# An antibody Fv against a YgdI/YgdR family lipoprotein

The Fv covers a patch of strands and loops on a YgdI/YgdR family lipoprotein from Zooshikellaceae. This surface is largely polar, with several acidic side chains, exposed tyrosine and leucine, and a strand bearing arginines.

Target sequence: MKQLFLVFSVAALLAGCSSPQVIKMKDGSTINTPDEVYFNEDTGFWEYEDTTGRLRTVNKDEIVTIDDL

Starting Fv: VH: QVQLVQSGAEVKKPGASVKVSCKGSGYNFANSIVHWVRQAPGQRLEWIGEIIVRYGSTKYNQKFKGRVTLTVDISASTAYMELSSLRSEDTAVYYCARRGLEGDDYDDEIWGQGTLVTVSS VL: DVVMTQSPLSLPVTPGEPASISCRSSQSLLDEYGENVVNWYLQKPGQSPQLLIYGTSNRESGVPDRFSGSGSGTDFTLKISRVEAEDVGVYYCMQRLGLPPTFGQGTKVEIK

Backbone model:
Amino acid sequence: MKQLFLVFSVAALLAGCSSPQVIKMKDGSTINTPDEVYFNEDTGFWEYEDTTGRLRTVNKDEIVTIDDL
Amino acid sequence: QVQLVQSGAEVKKPGASVKVSCKGSGYNFANSIVHWVRQAPGQRLEWIGEIIVRYGSTKYNQKFKGRVTLTVDISASTAYMELSSLRSEDTAVYYCARRGLEGDDYDDEIWGQGTLVTVSS
Amino acid sequence: DVVMTQSPLSLPVTPGEPASISCRSSQSLLDEYGENVVNWYLQKPGQSPQLLIYGTSNRESGVPDRFSGSGSGTDFTLKISRVEAEDVGVYYCMQRLGLPPTFGQGTKVEIK
């Protein structure tokens, strides 16, 4: 817990405006995003940047929660 | 054909600003993240920042904070990087690069041809 | 900033022979899922950089299978199993775990 908070605090300071999130899925898996998750109103899918710098999608019907890290 | 075409070389004086354009074609421009990277002569590549095109969300290398602004014009399929308060150390080739949305027709990383910006008195 | 250190900085090669480039980071690049976020790029003479390997070991589309990446933590390697003349250029490693993403110094690969 303390080490995780320290890592996020240091990363946030170094990154400036990073907003890491966790997406909990109905199948029990999770996706940690390095930054904010966005809702695409044209497609109805949630979108995020992965660690490779690519946009990924998540079907809203497969999501349980989206929480801040 | 998927490509990024950048604006031409620029010569600037110290203290001026430069705005480099990066026009994408052959893919859905809104479904992309555009990164900006520079390479000074004889130096390693240096990441400047990125913009998530659809949402206008930006991240910057803190080294350039306050001097760099990334923007997009989705209707023109064009990304822009503006660097202000130029100094001789900013002389470099400036590249745009993009990655697409997972599952789109073309989601690979592609790079523009580079734009030489020369800052001299 | 995370410092990426490549070796060798110059690598003369004979076509048909293997080549290996190493990259060491100043801190662990293992994310909380056990994934390493290291990319490898090639900048051929007179060209823009091109992505070869992402996420330590995944080949980008169209990259020949003679290129492979490996490593974990702080030590990463790009291997070319059989060097071809078209493989000349400067190779860069890059980390994306920290902000800013940072590149190594480059390894110039050339035919001897």
């Amino acid at each position: 817990m303390k080490q995780l908070f320290l890592v996020f605090s240091v990363a946030a300071l170094l990154a400036g405006c990073s907003s890491p999130q966790v997406i909990k899925m109905k199948d029990g898996s999770t996706i940690n995003t390095p930054d904010e998750v966005y809702f695409n109103e044209d497609t109805g899918f949630w979108e995020y940047e992965d660690t490779t710098g690519r946009l990924r999608t998540v079907n809203k019907d497969e999501i349980v929660t989206i929480d801040d890290l | 054909q998927v490509q990024l075409v950048q604006s031409g070389a620029e010569v600037k004086k110290p203290g001026a600003s430069v705005k480099v354009s990066c026009k994408g074609s052959g893919y859905n421009f809104a479904n992309s993240i555009v990164h900006w990277v520079r390479q000074a002569p004889g130096q390693r590549l240096e990441w400047i920042g990125e913009i998530i095109v659809r949402y206008g969300s930006t991240k910057y290398n803190q080294k350039f904070k306050g001097r760099v602004t990334l923007t997009v014009d989705i209707s023109a399929s064009t990304a822009y990087m503006e660097l202000s308060s130029l100094r001789s150390e900013d002389t470099a080739v400036y590249y745009c690069a993009r990655r697409g949305l997972e599952g789109d027709d073309y989601d690979d990383e592609i790079w523009g041809q580079g734009t030489l910006v020369t800052v001299s008195s | 900033d995370v410092v990426m250190t490549q070796s060798p900085l110059s690598l003369p090669v004979t076509p048909g022979e293997p080549a290996s480039i190493s990259c060491r980071s100043s801190q662990s690049l293992l994310d909380e899922y056990g994934e390493n976020v290291v990319n490898w790029y090639l900048q051929k003479p007179g060209q823009s950089p091109q992505l070869l390997i992402y996420g330590t070991s995944n080949r980008e589309s169209g990259v020949p299978d003679r290129f492979s990446g490996s490593g974990s933590g702080t030590d990463f390697t790009l291997k070319i199993s059989r060097v071809e003349a078209e493989d000349v250029g400067v190779y860069y490693c890059m980390q994306r775990l920290g902000l800013p993403p940072t590149f190594g110094q480059g390894t110039k690969v050339e035919i001897k």

Numbering is sequential along each chain, with no antibody scheme applied. All structures and binding effects described here are predicted by computation, and none has been measured in a laboratory. Each mutant is compared with its parent, the best design up to that point.

## CDR-L3 and CDR-H2

Introduce light L99T and predicted binding stays about the same. Light Leu99, in CDR-L3, only grazes target Leu14, and threonine makes no lasting contact, so there appears to be little at stake. The starting design remains the parent.

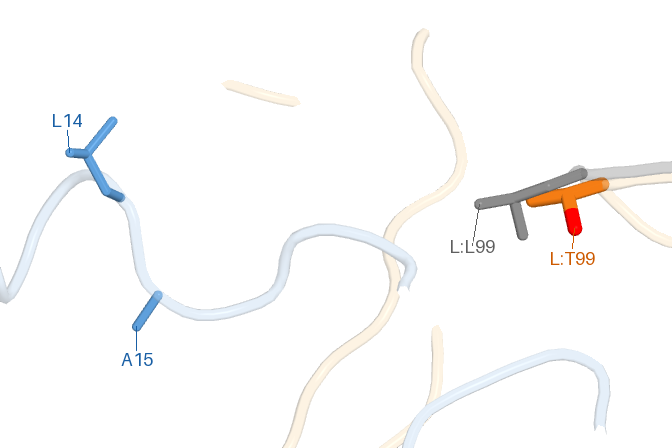
Light L99T near target Leu14 and Ala15, with the old side chain gray, the new one orange and target residues blue. These views use one predicted model apiece and draw its polar contacts as dashes; the text goes by what most predictions agree on, which may be fewer bonds.

For heavy S57K with light L99G, the model expects binding to rise. Heavy Ser57 hydrogen-bonds to target Tyr38 and rests against it. Lysine keeps the packing and trades the hydrogen bond for a salt bridge to target Glu36, while light Gly99 has no stable contact. A positive charge plausibly suits this acidic loop, although neither mutation is tested alone. Both pass into the new parent.

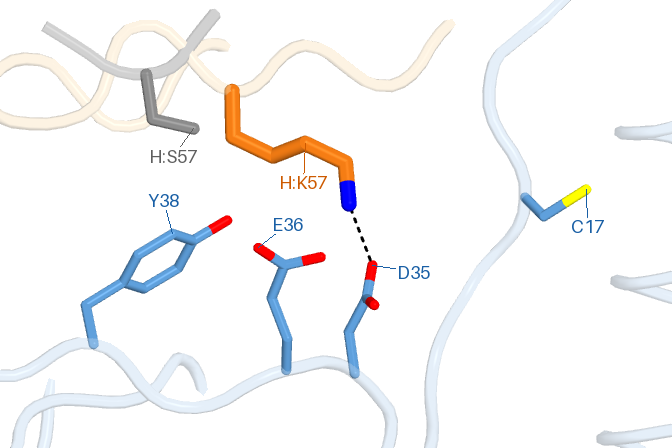
Heavy S57K beside target Asp35, Glu36 and Tyr38.

## CDR-H3 and CDR-L1

The takeaway for heavy G100V with heavy L101M is that predicted binding deteriorates. Methionine lies against target Glu47, Leu55 and Thr57, just as leucine does. Heavy Gly100 brushes target Arg54 and Leu55, and valine brushes only the latter. These small differences do not explain the decline, and neither mutation is kept.

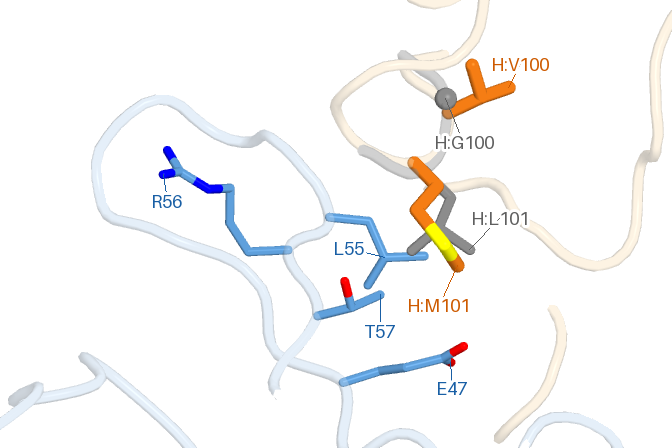
Heavy G100V and L101M with target Glu47, Leu55, Arg56 and Thr57.

Per the model, heavy G100V with light Y33F impairs recognition of the target. Valine again only skims target Leu55, and phenylalanine preserves the tyrosine's packing against target Asn32. Since both weakened mutants carry G100V, a branched side chain may fit this part of CDR-H3 poorly, but the accompanying mutations could also be responsible. The parent stands.

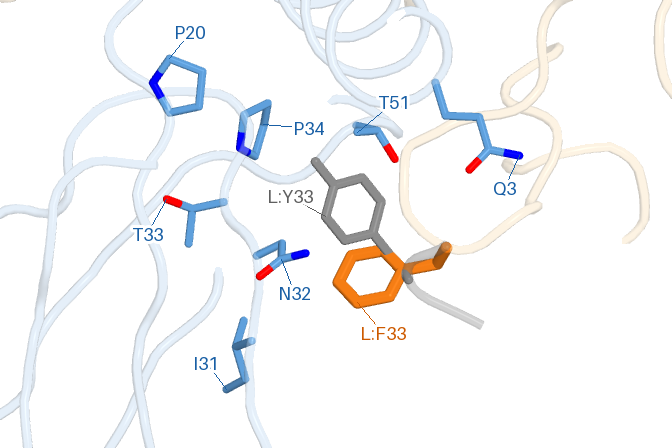
Light Y33F near target Asn32, Thr33 and Pro34.

## The heavy chain on the target's strands

The heavy Y55N mutant is predicted to bind the target far worse. Heavy Tyr55, in CDR-H2, lies against target Tyr38 and hydrogen-bonds to target Glu47. Asparagine still meets the tyrosine but loses the hydrogen bond, probably because it is too short, and it offers less surface for packing. The mutation is dropped.

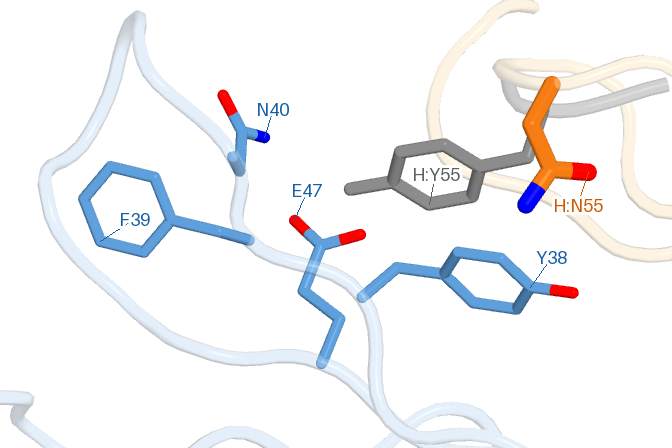
Heavy Y55N with target Tyr38, Phe39, Asn40 and Glu47.

The heavy R99E substitution reduces predicted affinity. Heavy Arg99, in CDR-H3, packs against target Arg54 despite their like charges. Glutamate might be expected to form a salt bridge there, yet it hardly reaches that arginine. The pose shifts, heavy Ile33 loses its packing with target Glu49 and Leu55, and heavy Lys57 loses its bridge to target Glu36. These losses may outweigh any relief of repulsion, and arginine stays.

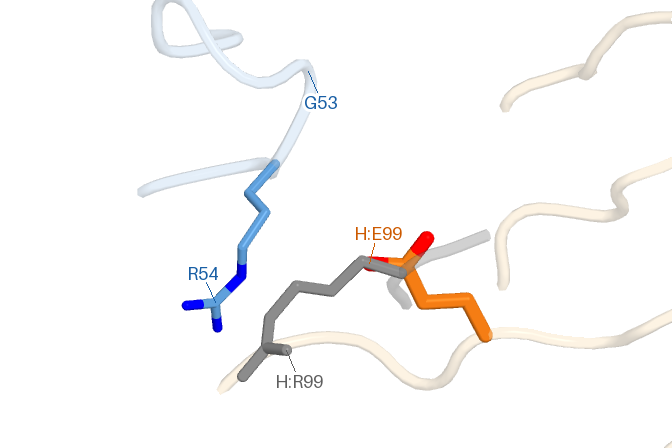
Heavy R99E beside target Gly53 and Arg54.

Introduce heavy I52G and the result is a decline in modelled binding. Heavy Ile52 lightly touches target Tyr38, Glu49 and Leu55, whereas glycine holds no contact. The pose moves, and heavy Tyr55 exchanges its hydrogen bond to target Glu47 for bonds to the backbone of target Phe39 and Asn40. Isoleucine may therefore help seat CDR-H2, and the parent retains it.

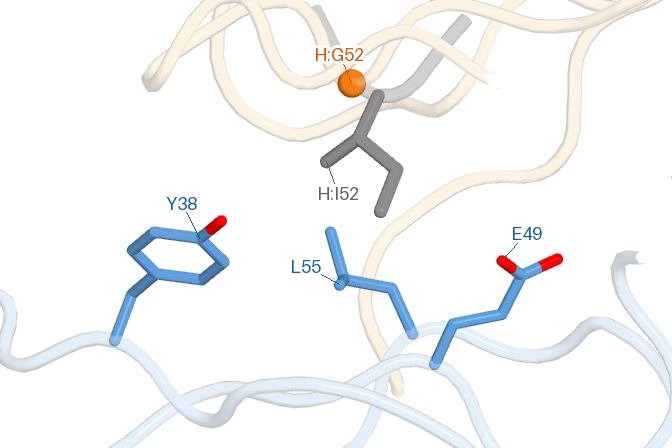
Heavy I52G with target Tyr38, Glu49 and Leu55.

## The light-chain loops

For light L97H, the model expects binding to hold. Neither leucine nor histidine at this CDR-L3 position engages the target consistently, which fits a neutral result. Light Val37 gains packing against target Thr51 without evident benefit, and the parent is unchanged.

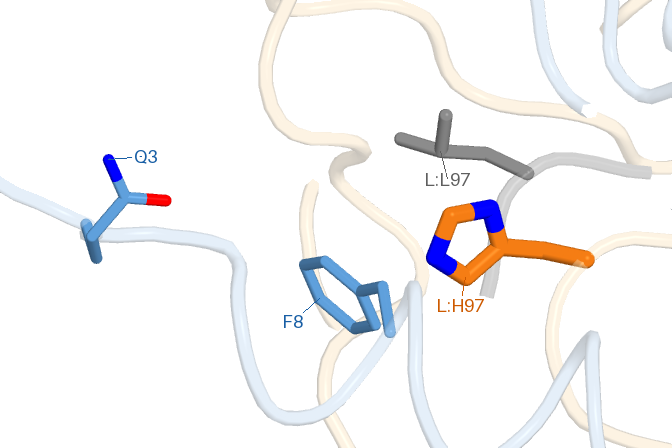
Light L97H with target Gln3 and Phe8.

With light G34F, the takeaway is a large improvement in predicted binding. Glycine at this CDR-L1 position has no stable contact, but phenylalanine packs against target Asn32, Thr33, Pro34, Thr51 and Leu69. The ring probably fills unused space, covering proline, leucine and the nonpolar parts of the threonines. Nearby, light Tyr33 gains contact with target Leu69, and light Glu35 makes a backbone hydrogen bond to target Thr51. Heavy Gln62 also meets target Leu14. This mutant becomes the parent.

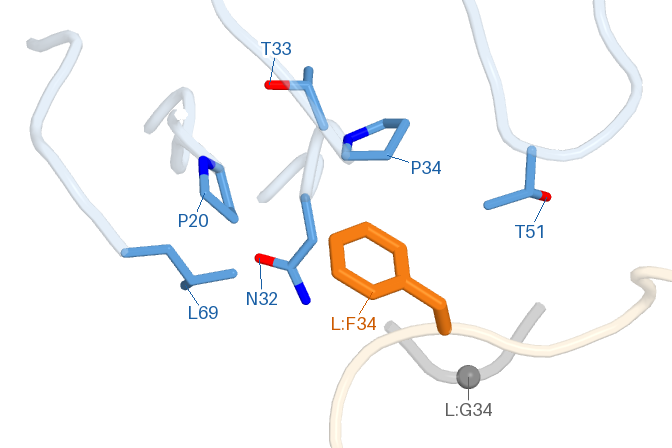
Light G34F among target Asn32, Thr33, Pro34, Thr51 and Leu69, with the old binder laid onto the new pose.

## CDR-H2 around target Tyr38 and Asn40

According to the model, heavy Y55K severely impairs recognition. Lysine maintains contact with target Tyr38, but the hydrogen bond to target Glu47 disappears and no salt bridge replaces it. Length and a complementary charge seem unable to stand in for a rigid ring that positions a hydroxyl. Tyrosine stays.

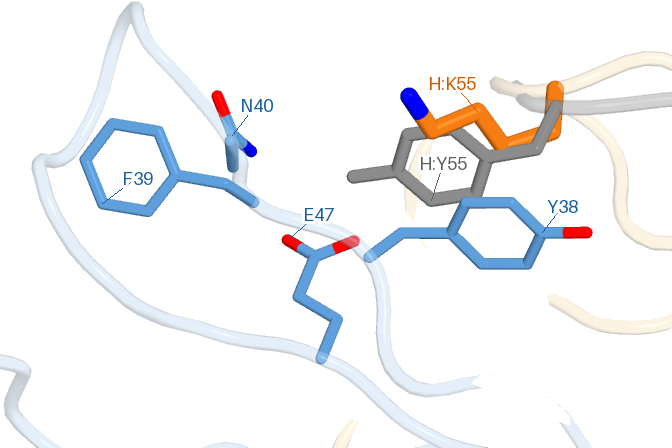
Heavy Y55K with target Tyr38, Phe39, Asn40 and Glu47.

The heavy Y55M mutant is computed to bind far worse than the parent. Methionine also rests against target Tyr38 without bonding to target Glu47, and heavy Leu101 loses its packing against that glutamate. Asparagine, lysine and methionine all remove both the ring and the hydroxyl, so the contributions of those features cannot be separated. The mutation is discarded.

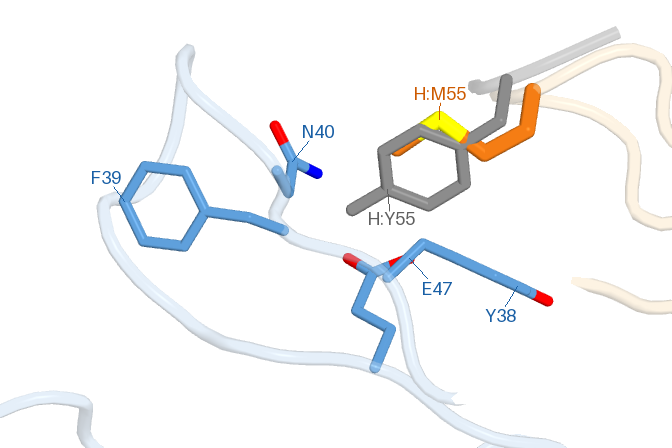
Heavy Y55M with target Tyr38, Phe39, Asn40 and Glu47.

The heavy R54L substitution lowers expected affinity. Heavy Arg54 packs against target Asn40, while leucine only grazes target Asn40 and Glu47. Shorter reach may be the cause, as may the loss of positive charge near acidic residues. Contacts also rearrange along CDR-H3, which complicates the interpretation. The parent keeps arginine.

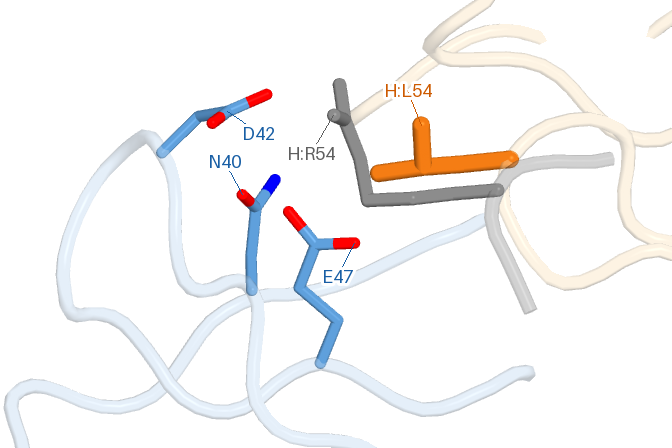
Heavy R54L near target Asn40, Asp42 and Glu47.

## Around target Thr52 and Arg54

Introduce heavy R99V and there is no real shift in predicted binding. Valine gives up arginine's packing against target Arg54 along with the like-charge contact, and only skims target Gly53, Arg54 and Leu55. Light Tyr54 now packs against target Arg54, and light Glu60 forms a salt bridge with it. Gains and losses may cancel. Arginine thus looks replaceable here, though not by glutamate, and the parent remains as it is.

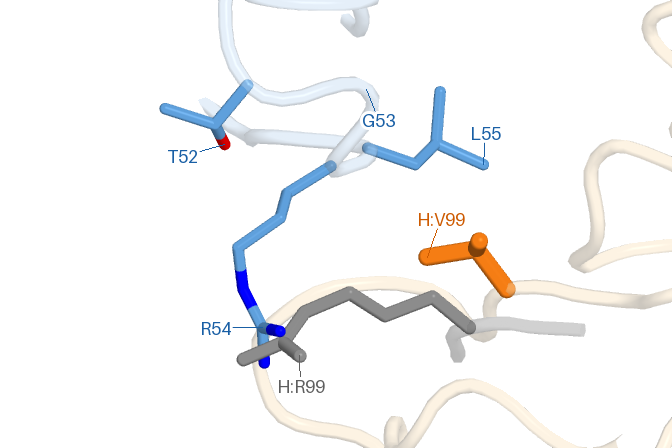
Heavy R99V with target Thr52, Gly53, Arg54 and Leu55.

For light N39P, the model expects binding to stay level. Light Asn39, in CDR-L1, has a marginal contact with target Thr52 that proline does not sustain. The heavy chain gains some contacts and loses others, with no apparent net effect. The mutation is not carried forward.

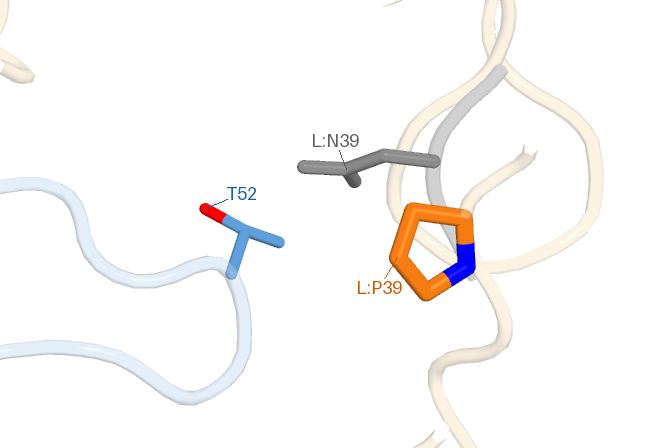
Light N39P beside target Thr52.

## CDR-H2 at the acidic loop

The upshot for heavy K57Y is that predicted binding weakens. In this parent, heavy Lys57 forms salt bridges with target Asp35 and Glu36. Tyrosine preserves the packing against target Tyr38 but loses those bridges, suggesting that charge is worth more here than aromatic surface. Lysine is retained.

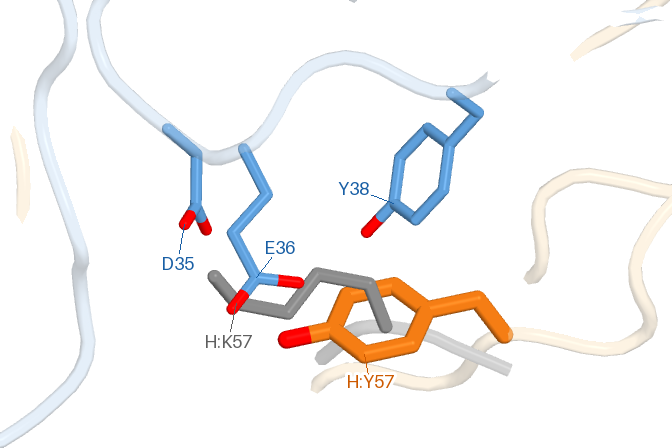
Heavy K57Y with target Asp35, Glu36 and Tyr38.

## The whole interface

The best design carries heavy S57K, light G34F and light L99G. It is predicted to bind far better than the starting Fv, with moderate confidence in the modelled interface.

Final Fv: VH: QVQLVQSGAEVKKPGASVKVSCKGSGYNFANSIVHWVRQAPGQRLEWIGEIIVRYGKTKYNQKFKGRVTLTVDISASTAYMELSSLRSEDTAVYYCARRGLEGDDYDDEIWGQGTLVTVSS VL: DVVMTQSPLSLPVTPGEPASISCRSSQSLLDEYFENVVNWYLQKPGQSPQLLIYGTSNRESGVPDRFSGSGSGTDFTLKISRVEAEDVGVYYCMQRLGGPPTFGQGTKVEIK

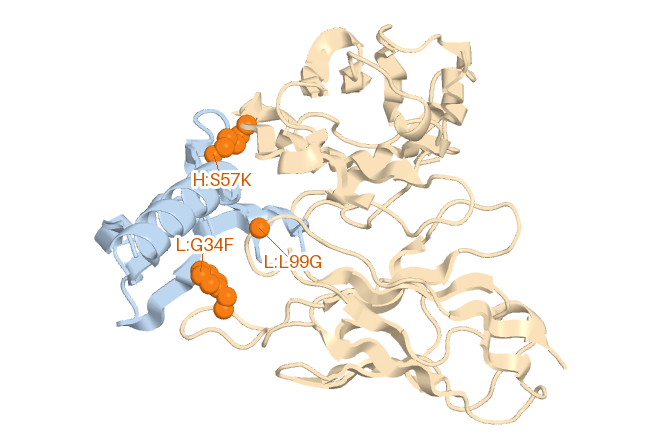
The final complex, with the target pale blue, the binder pale orange and side chains that differ from the start as orange spheres.

The predictions most strongly favor two aromatic residues: phenylalanine at light 34, against the patch around target Pro34, Thr51 and Leu69, and tyrosine at heavy 55, spanning target Tyr38 and Glu47. They also favor lysine at heavy 57 for the acidic loop, arginine over leucine at heavy 54, and the bulk of isoleucine at heavy 52.

Further salt bridges support the modelled interface, though no mutant tests them. Heavy Lys59 pairs with target Asp35 and Glu49, light Arg96 with target Glu49, heavy Glu102 with target Arg56, and heavy Asp107 with target Arg54.

Light 39, 97 and 99 tolerate the substitutions tried, and heavy 99 accepts valine. The predictions argue against replacing heavy Tyr55, removing the charge at heavy 57, placing glutamate at heavy 99 and, less certainly, putting valine at heavy 100. On this surface, they favor an opposite charge only where the side chain can actually meet its partner.